# Nanobody variants against a Pseudoclavibacter SRPBCC family protein

Target, an SRPBCC family protein from Pseudoclavibacter: MRFGAAAAASSHNAVAGGRDVQVPRGDTGEDAHVRILLKLELDCPTELLADALQRPEAFRAVAGPLAEVRSLEPGGFPERWSPERPHRVEIRLLGMVPLGTQVIDGQYRDLGNGMHELRDRGYPESGLMAVMTTFEHTMVVSPLPGGRTLYRDQLELGAGLLTPFVWFGMWMFWQKRAFSMRQLADRLRNGQ

Starting nanobody, numbered sequentially rather than by an antibody scheme: EVQLQASGGGLVQPGGSLRLSCAASGITSGIIMTSWYRQAPGKQREVVATILRSGRTRYQDSVEGRFTISRDMAKNTVYLQMNSLKPEDTAVYFCNALRLGGGINDYWGQGTQVTVSS

Co-folded model of the target and the binder:
């Protein structure tokens, strides 16, 4: 498992951040924008993982039980994320403490050579989570020999002056996410 | 880092042609997808054409058959040949490259204006 650049709030010069694409960004020195990276080799077929990640079921499984995710839309969760229908959710710590609401705007791209991109261009909407003014989560899955998958996970976030504290909290949460992703991959492999 | 330089825009009459270029420099290994986007005044930016590292191409329905995306690997340059241009094609055109390395990064070139008018 590979961790992102921990304590790297000052190192975003190595990467132009993923932001609103209406105007190309000429600025590479955004101070309130940090990244958390995971790079995992998962023992499951790439196509199964890519399909699972497009479904709210997997999102909820990976977030839980630490973060319980509840749909705020009539009719509950869709079978798959759709770019035409951003989905509002409430997030509760351990199912009890409301952390706020979030809009999930999941987008899928086929990158060729068996690679798939899942990107959430949504945003924290209200509550404690809304201190994050930038929140963009991107995943890429790539095939590895032996029917395995290279899972890349990148979270970009900013919270103004609170960024270092929020980064540390989210970094801890992302370590749990790494564990949950391995469990998901094991379930997918075993149920194929 | 990757830097993208887009060029080749201009003013052309309906039915005319232009060729846009997107030259990549810096650490270009790991680029897996290059795309042309366009944005007309008052509209959202939209993808026009994409070329994958495999060479496979994809086009927006409105430009298929008229636009051709291609690349020159030796020059690290991606081209958009735009034929049979229509006033509806008037927009600022941007190139984008997706690179996988230590992270997952999008790089954007500066826009180049394409104007189709009689």
């Amino acid at each position: 498992m590979r961790f992102g650049a921990a304590a790297a709030a000052s190192s975003h010069n190595a990467v132009a951040g993923g932001r609103d694409v209406q105007v190309p960004r000429g600025d590479t020195g955004e101070d309130a924008h940090v990244r958390i990276l995971l790079k995992l080799e998962l023992d499951c077929p790439t196509e199964l993982l890519a399909d699972a990640l497009q479904r709210p079921e997997a999102f909820r499984a990976v977030a839980g039980p630490l973060a319980e995710v509840r749909s705020l839309e009539p009719g509950g969760f869709p079978e798959r994320w759709s770019p035409e229908r951003p989905h509002r959710v409430e997030i509760r710590l351990l199912g009890m403490v409301p952390l706020g609401t979030q809009v999930i705007d999941g987008q899928y791209r086929d990158l060729g050579n068996g690679m798939h991109e899942l990107r959430d261009r949504g945003y924290p909407e209200s509550g404690l989570m809304a201190v994050m003014t930038t929140f963009e989560h991107t995943m890429v899955v790539s095939p590895l020999p032996g029917g395995r998958t290279l899972y890349r996970d990148q979270l970009e976030l900013g919270a103004g002056l609170l960024t270092p504290f929020v980064w540390f909290g989210m970094w801890m949460f992302w370590q749990k996410r790494a564990f949950s992703m391995r469990q998901l991959a094991d379930r997918l492999r075993n149920g194929q | 880092e990757v830097q993208l330089q887009a060029s080749g825009g201009g003013l052309v009459q309906p039915g005319g042609s232009l060729r846009l270029s997107c030259a990549a420099s810096g650490i270009t290994s790991g680029i897996i997808m290059t795309s042309w986007y366009r944005q007309a005044p008052g509209k959202q930016r939209e993808v026009v054409a994409t070329i994958l590292r495999s060479g496979r191409t994809r086009y927006q329905d409105s430009v298929e058959g008229r636009f051709t995306i291609s690349r020159d690997m030796a020059k690290n340059t991606v081209y958009l040949q735009m034929n049979s241009l229509k006033p509806e094609d008037t927009a600022v055109y941007f190139c984008n490259a997706l690179r996988l390395g230590g992270g997952i990064n999008d790089y954007w070139g500066q826009g180049t204006q394409v104007t189709v008018s009689s």

All structures and binding effects described here are computed predictions, not laboratory measurements.

## M33L

With M33L in CDR1, predicted affinity increases. The methionine lies against target L111; the leucine keeps that contact and also meets target R109 as the nanobody settles into a new position. A branched, less flexible side chain may fit this surface better. This variant becomes the baseline.

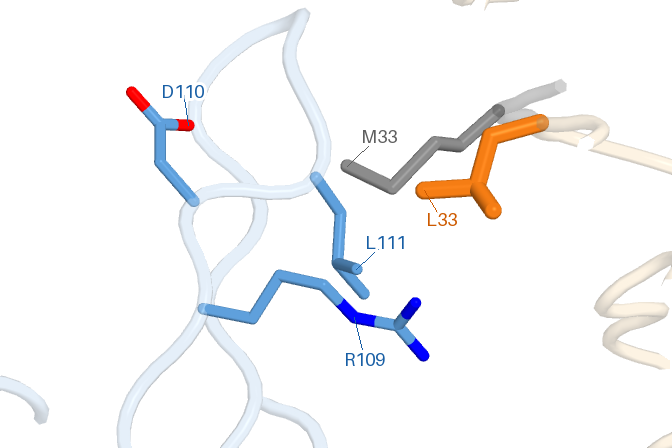
M33L beside target R109, D110 and L111, with the old side chain gray, the new one orange and target residues blue. In every panel, a dashed line is a polar contact in that particular model; a bond that most other predictions lack is treated as absent in the text.

## L33E

L33E scores far below the baseline, and the model cannot place the nanobody reliably. Although target R109 offers a positive charge nearby, glutamate probably pays too much for bringing a carboxylate against the hydrophobic target L111. Leucine stays.

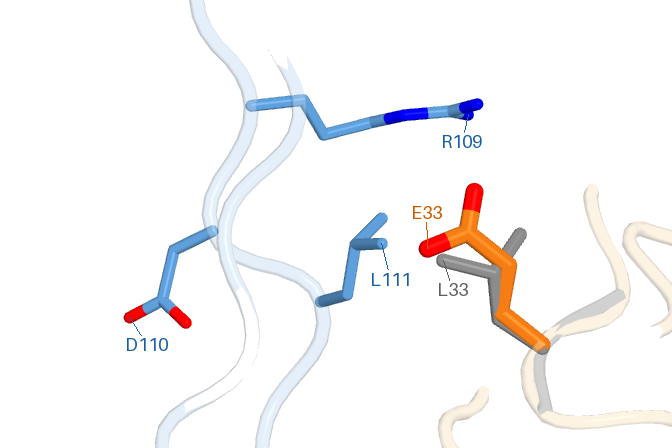
L33E laid onto the earlier pose, near target R109, D110 and L111.

## D106Q

The predicted effect of D106Q, in CDR3, is strongly negative, leaving no dependable complex. The aspartate forms a salt bridge with target R119, which a neutral amide cannot reproduce. That pairing may matter in this particular background, so D106 is retained.

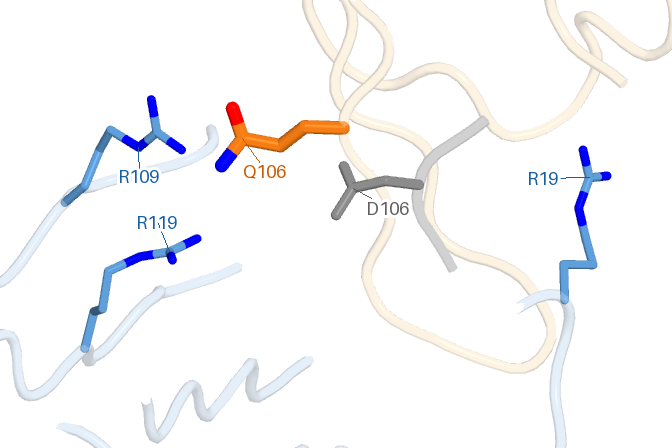
D106Q with target R19, R109 and R119.

## S35E and G102E

Together, S35E in CDR1 and G102E in CDR3 score above the baseline. Binder S35 only grazes target R109, whereas the longer, acidic E35 forms a salt bridge with it. In the adjusted pose, binder D106 pairs with R109 too. E102, like the glycine, just brushes target L37. The new charge pairs are the likelier explanation, though the changes are not tested separately. Both carry forward.

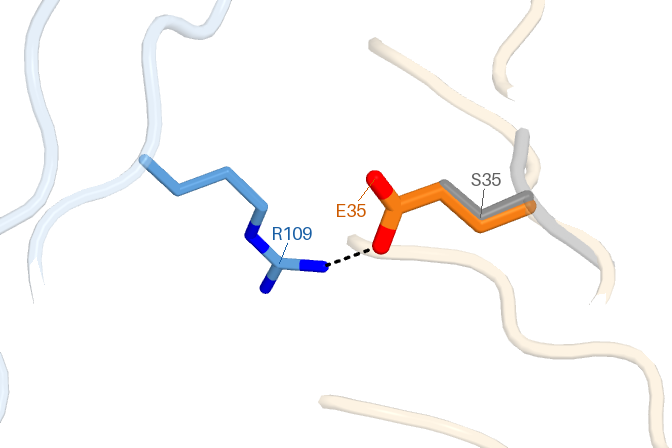
S35E with target R109.

## L52S, R58V, L98Q and L100E

Predicted affinity decreases sharply when L52S and R58V in CDR2 join L98Q and L100E in CDR3. No convincing pose emerges. In the baseline, binder R58 holds target D110 by a salt bridge and a backbone hydrogen bond, L98 covers target L111, and L100 rests on target V140 and R152; L52 makes only light contact. Removing a charge pair while turning three leucines polar could hurt in several ways, and the set is discarded.

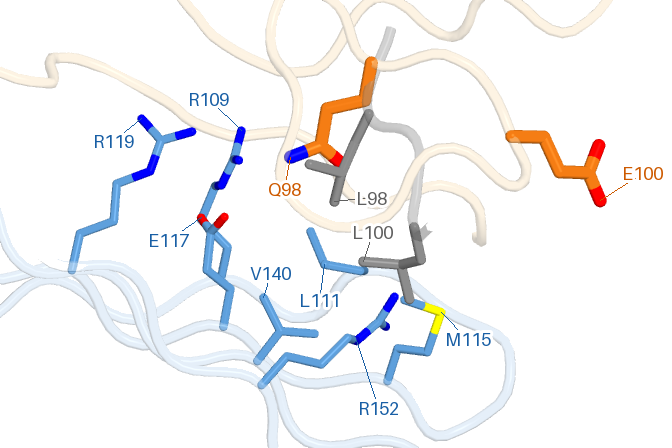
L98Q and L100E among target R109, L111, M115, E117, R119, V140 and R152.

## I32M, L33A, R56Y and G103P

The variant combining I32M, L33A, R56Y and G103P scores well below the baseline. In CDR1, M32 keeps target M115 but loses L111, which the small A33 hardly reaches. In CDR2, Y56 gives up a faint contact with target G112.

In CDR3, P103 meets target R35, but binder L100 slips off target R152 and I104 no longer lies against target Q154. New contacts, including a salt bridge from binder E102 to target K39, apparently cannot offset the thinner packing. None of the changes is kept.

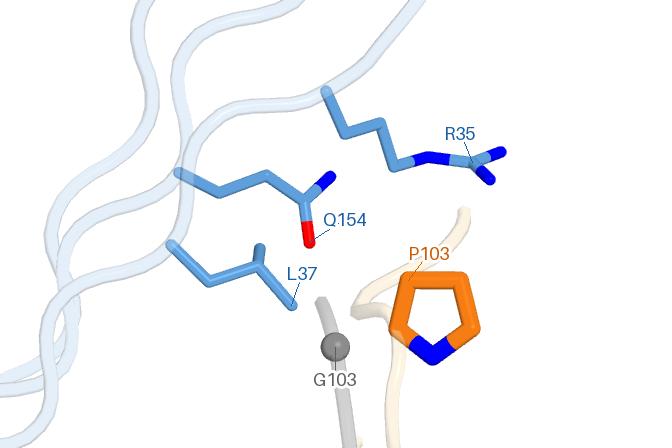
G103P near target R35, L37 and Q154.

## L52E and R56Y

L52E with R56Y leaves predicted affinity essentially unchanged. Both original CDR2 residues are peripheral, with L52 skimming target L111 and G112, and R56 skimming G112. The glutamate comes near the similarly charged target D110, while the tyrosine finds no lasting partner. This edge seems tolerant, and the baseline stands.

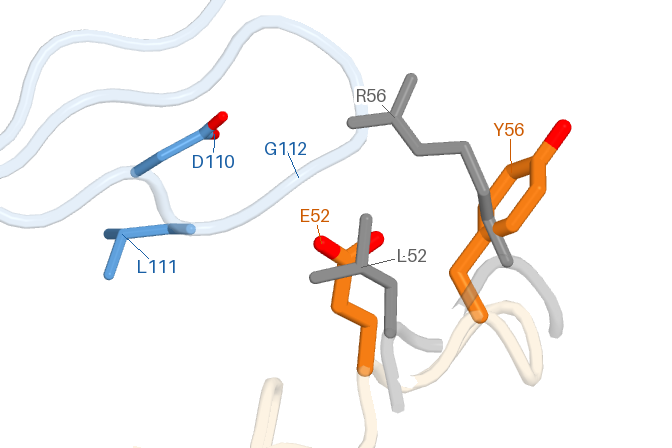
L52E and R56Y beside target D110, L111 and G112.

## L33F, R56S, I104A and N105S

For L33F, R56S, I104A and N105S together, the predicted effect is large and negative, with no reliable placement. Binder I104 normally spans target T138, M139, V140, R152 and Q154, a patch of strand surface that alanine is too small to cover. Binder N105's hydrogen bond to target R35 and L33's contact with target L111 are also at stake, so no single cause is established. The baseline is unchanged.

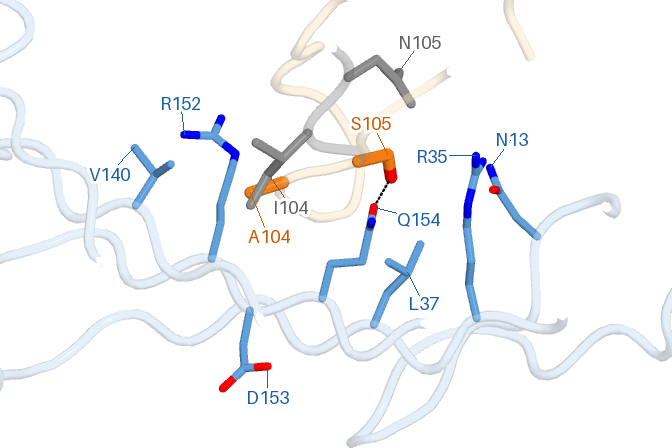
I104A and N105S with target N13, R35, L37, V140, R152, D153 and Q154.

## L33F and G101A

Pairing L33F with G101A in CDR3 greatly decreases predicted affinity. Locally, things look reasonable: F33 contacts target R109 and L111, and A101 gains a backbone hydrogen bond to target R152. However, the nanobody moves, and binder D106 loses its salt bridge to R109. The larger ring or the less flexible loop could be responsible; the contacts do not settle it. Both are dropped.

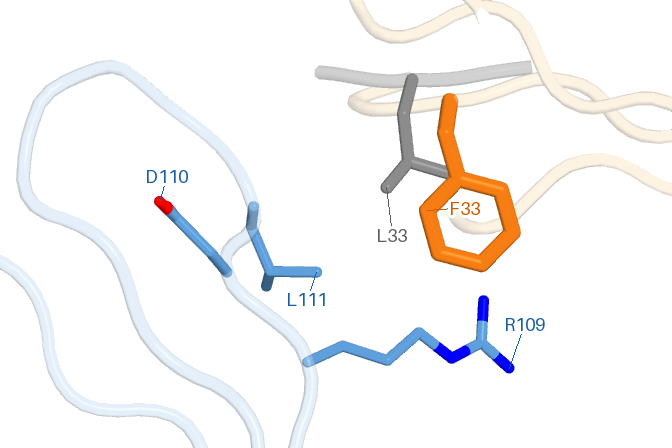
L33F beside target R109, D110 and L111.

## L98K

L98K scores about level with the baseline. Lysine's hydrocarbon stem preserves the contact with target L111, and its amine forms a salt bridge with target E117. That positive charge also sits near target R109, which loses its pairing with binder D106. Even with new polar contacts elsewhere in the altered pose, gains and losses seem to cancel, and L98 remains.

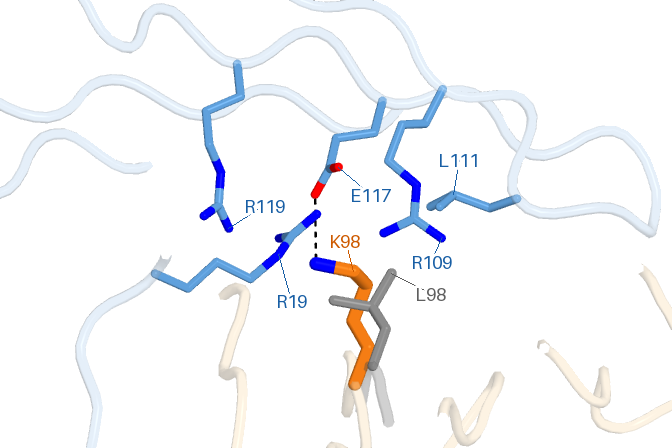
L98K among target R19, R109, L111, E117 and R119.

## L33N, S54Y, R58Y and D106G

Combining L33N, S54Y, R58Y and D106G has a strongly negative predicted effect, and the binding position becomes uncertain. The changes remove binder R58's charge pair with target D110 and D106's with target R109 and R119. They also replace the leucine on target L111 with a polar residue and add bulk in CDR2 near target N113. Any of these might contribute, and none is adopted.

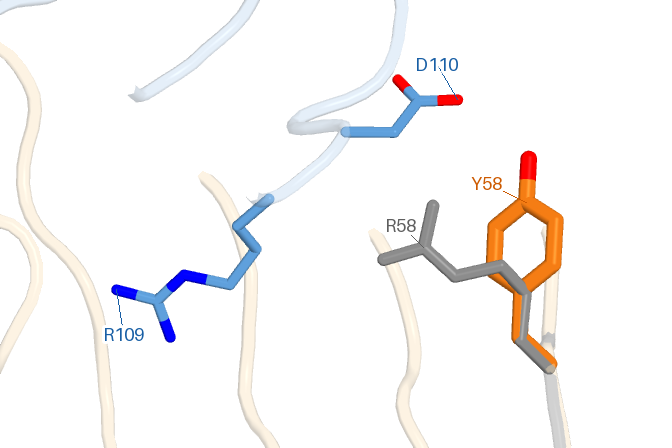
R58Y laid onto the earlier pose, with target R109 and D110.

## L52F, R58V, I104V and N105H

With L52F, R58V, I104V and N105H, the nanobody scores far below the baseline. V58 cannot hold target D110. V104 keeps the backbone hydrogen bond to target Q154, but its shorter side chain covers only target T138 and V140. H105 switches its hydrogen bond from target R35 to Q154.

F52 reaches target L111, but binder L33 loses it, and D106 parts from target R109. The losses plausibly outweigh the scattered new contacts, so the baseline holds.

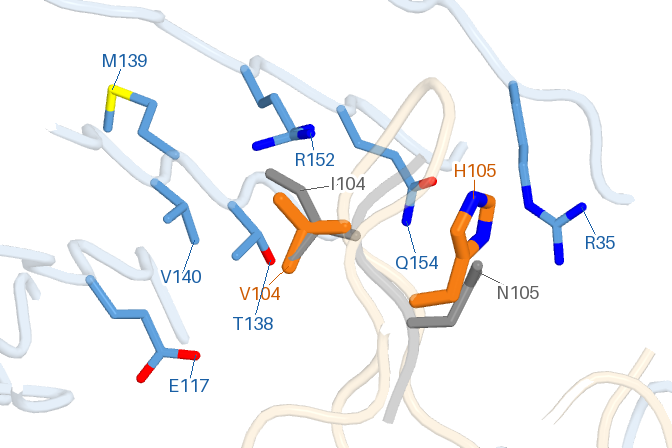
I104V and N105H with target R35, E117, T138, M139, V140, R152 and Q154.

## L52Y and L100A

Predicted affinity falls steeply for L52Y with L100A. The tyrosine lies along target D110, L111 and G112 and hydrogen-bonds to the D110 backbone, but binder R58 loses its own bond there. Meanwhile, A100 leaves target V140 and scarcely reaches R152. The pair appears to swap one hydrogen bond for another while sacrificing CDR3 packing, and it is set aside.

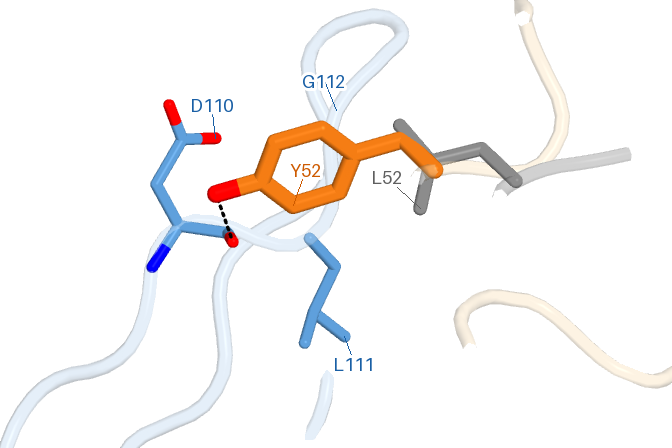
L52Y along target D110, L111 and G112.

## L98R and D106Y

L98R and D106Y together score much lower than the baseline and yield no trustworthy complex. Arginine replaces the leucine on target L111, while tyrosine removes the acid that pairs with target R109 and R119. Added positive charge near those arginines, along with two bulkier side chains, may be hard to accommodate. Neither change carries forward.

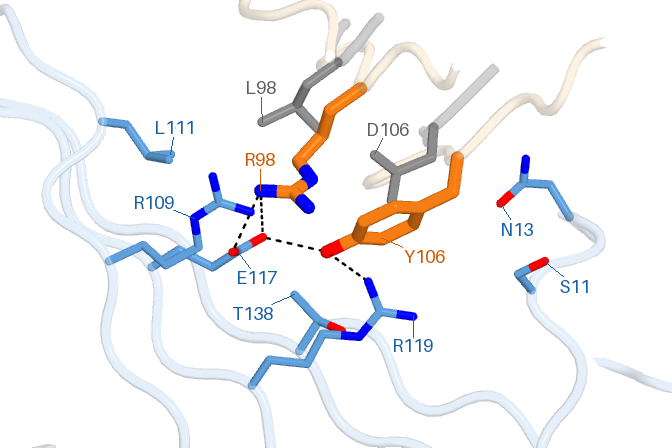
D106Y and L98R among target S11, N13, R109, L111, E117, R119 and T138.

## S54G, L98K, R99D and D106N

The predicted effect of S54G, L98K, R99D and D106N is positive. K98 again lies against target L111 and pairs with target E117, despite nearby R109. N106 surrenders the salt bridges to target R109 and R119, but also removes a negative charge beside E117. Given the D106Q result, the need for this acid evidently depends on its surroundings or its replacement.

In CDR2, G54 loses a slight contact with target N113, while binder R53 gains a backbone hydrogen bond to it and L52 settles onto target G112. Position 99 has no persistent partner before or after. Since L98K alone is neutral, the benefit seems to need at least one other change. All four enter the baseline.

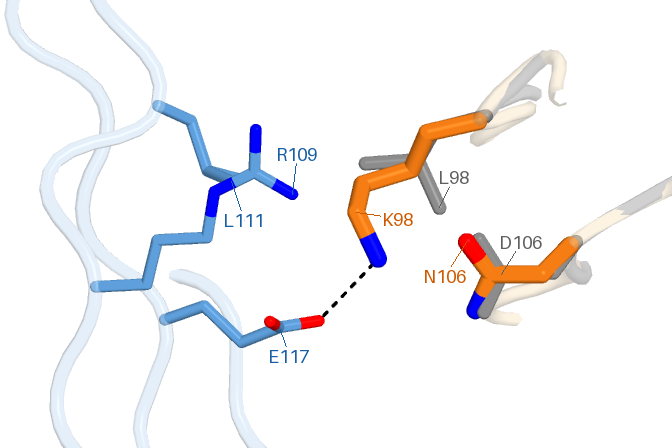
L98K and D106N with target R109, L111 and E117, the old binder laid onto the new pose.

## R53Q and I104Y

R53Q with I104Y brings a large decrease in predicted affinity. Q53 retains the hydrogen bond to target N113, as a backbone interaction allows. Y104 still contacts target T138 and V140, but leaves M139 and R152 and hydrogen-bonds to target E117. Binder K98 loses its salt bridge to that glutamate, and L52 lifts from target G112. The ring may disrupt the neighboring contacts; both changes are rejected.

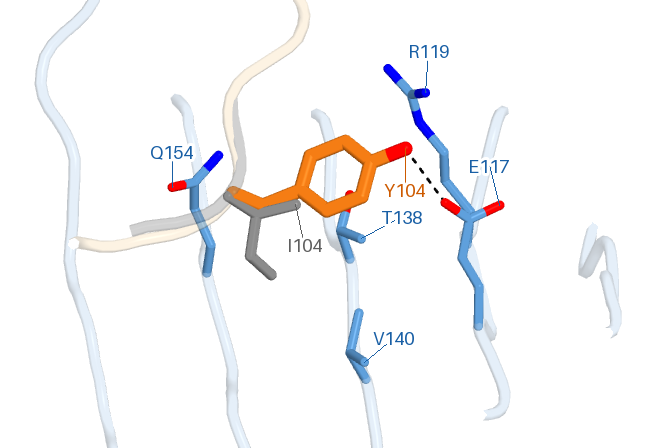
I104Y with target E117, R119, T138, V140 and Q154, the old binder laid onto the new pose.

## L33H, E35T, R53L and G103Y

The set L33H, E35T, R53L and G103Y scores far below the baseline. H33 still meets target L111 and L53 keeps the backbone bond to target N113, but T35 loses the salt bridge to target R109. Y103 adds packing against target R35, L37 and Q154, while binder I104 loses target M139. The missing charge pair and a displaced CDR3 are both plausible causes. The baseline stays.

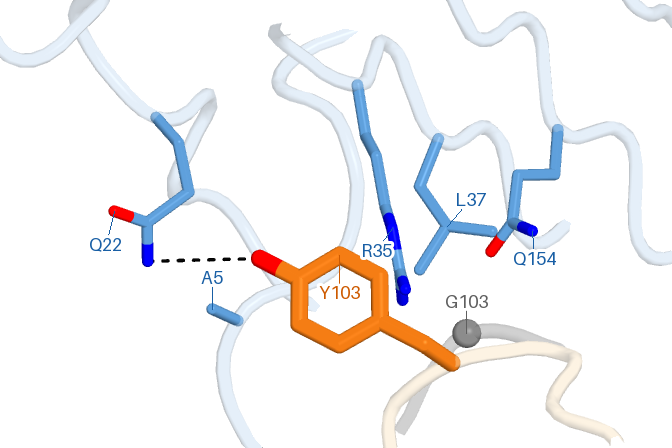
G103Y among target A5, Q22, R35, L37 and Q154.

## I104A

On its own, I104A has a strongly negative predicted effect, and the model no longer finds a credible complex. A methyl group cannot replace isoleucine's coverage of target T138, M139, V140, R152 and Q154. This isolated change suggests that the side chain is a central anchor, and I104 is retained.

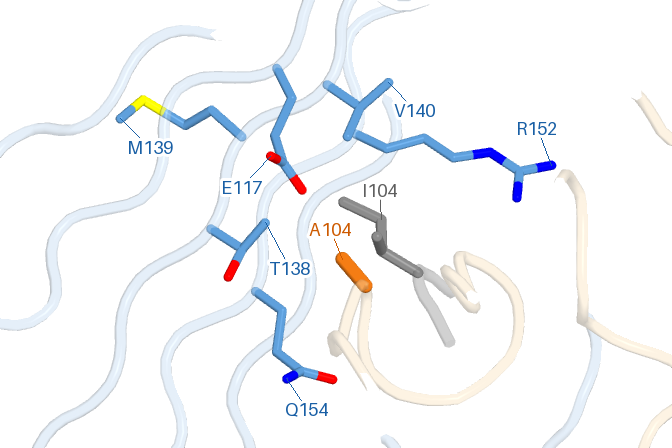
I104A with target E117, T138, M139, V140, R152 and Q154.

## What this target wants from a binder

The best design carries M33L, S35E, S54G, L98K, R99D, G102E and D106N. It scores far above the starting nanobody, with a confidently predicted interface.

Final sequence: EVQLQASGGGLVQPGGSLRLSCAASGITSGIILTEWYRQAPGKQREVVATILRGGRTRYQDSVEGRFTISRDMAKNTVYLQMNSLKPEDTAVYFCNAKDLGEGINNYWGQGTQVTVSS

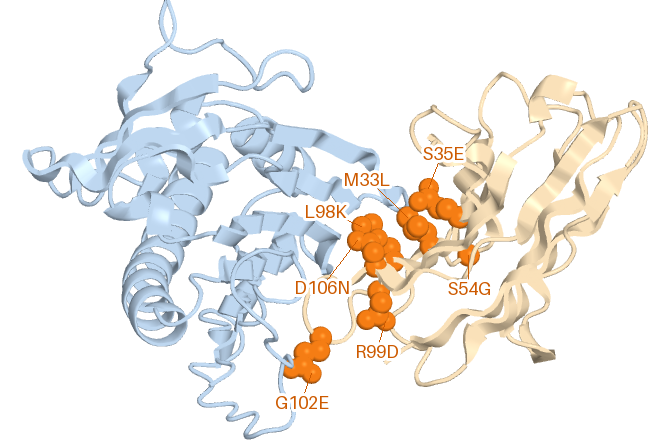
The final complex, with the target pale blue, the binder pale orange and side chains that differ from the start as orange spheres.

The predictions favor medium-sized aliphatic side chains on two target patches. Binder I32 and L33 cover target L111, with I32 also reaching M115. Binder L100 and I104 cover the strands around target V140 and R152. Single changes support leucine at 33 and isoleucine at 104 most directly.

Around these patches, the predictions favor complementary charges: binder E35 with target R109, R58 with target D110, and K98 with target E117, the last in the company of changes that include D106N. Hydrogen bonds from binder N105 to target R35, and through the backbones of R53, L100 and I104, complete the interface.

The changes to avoid are an acid at binder position 33 and alanine at 104. Variants that shrink L100, replace R58 or E35, put valine or tyrosine at 104, or enlarge G103 also fare poorly in the predictions, though always alongside other changes. Extra contacts tend not to help when they come at the expense of the established packing and charge pairs.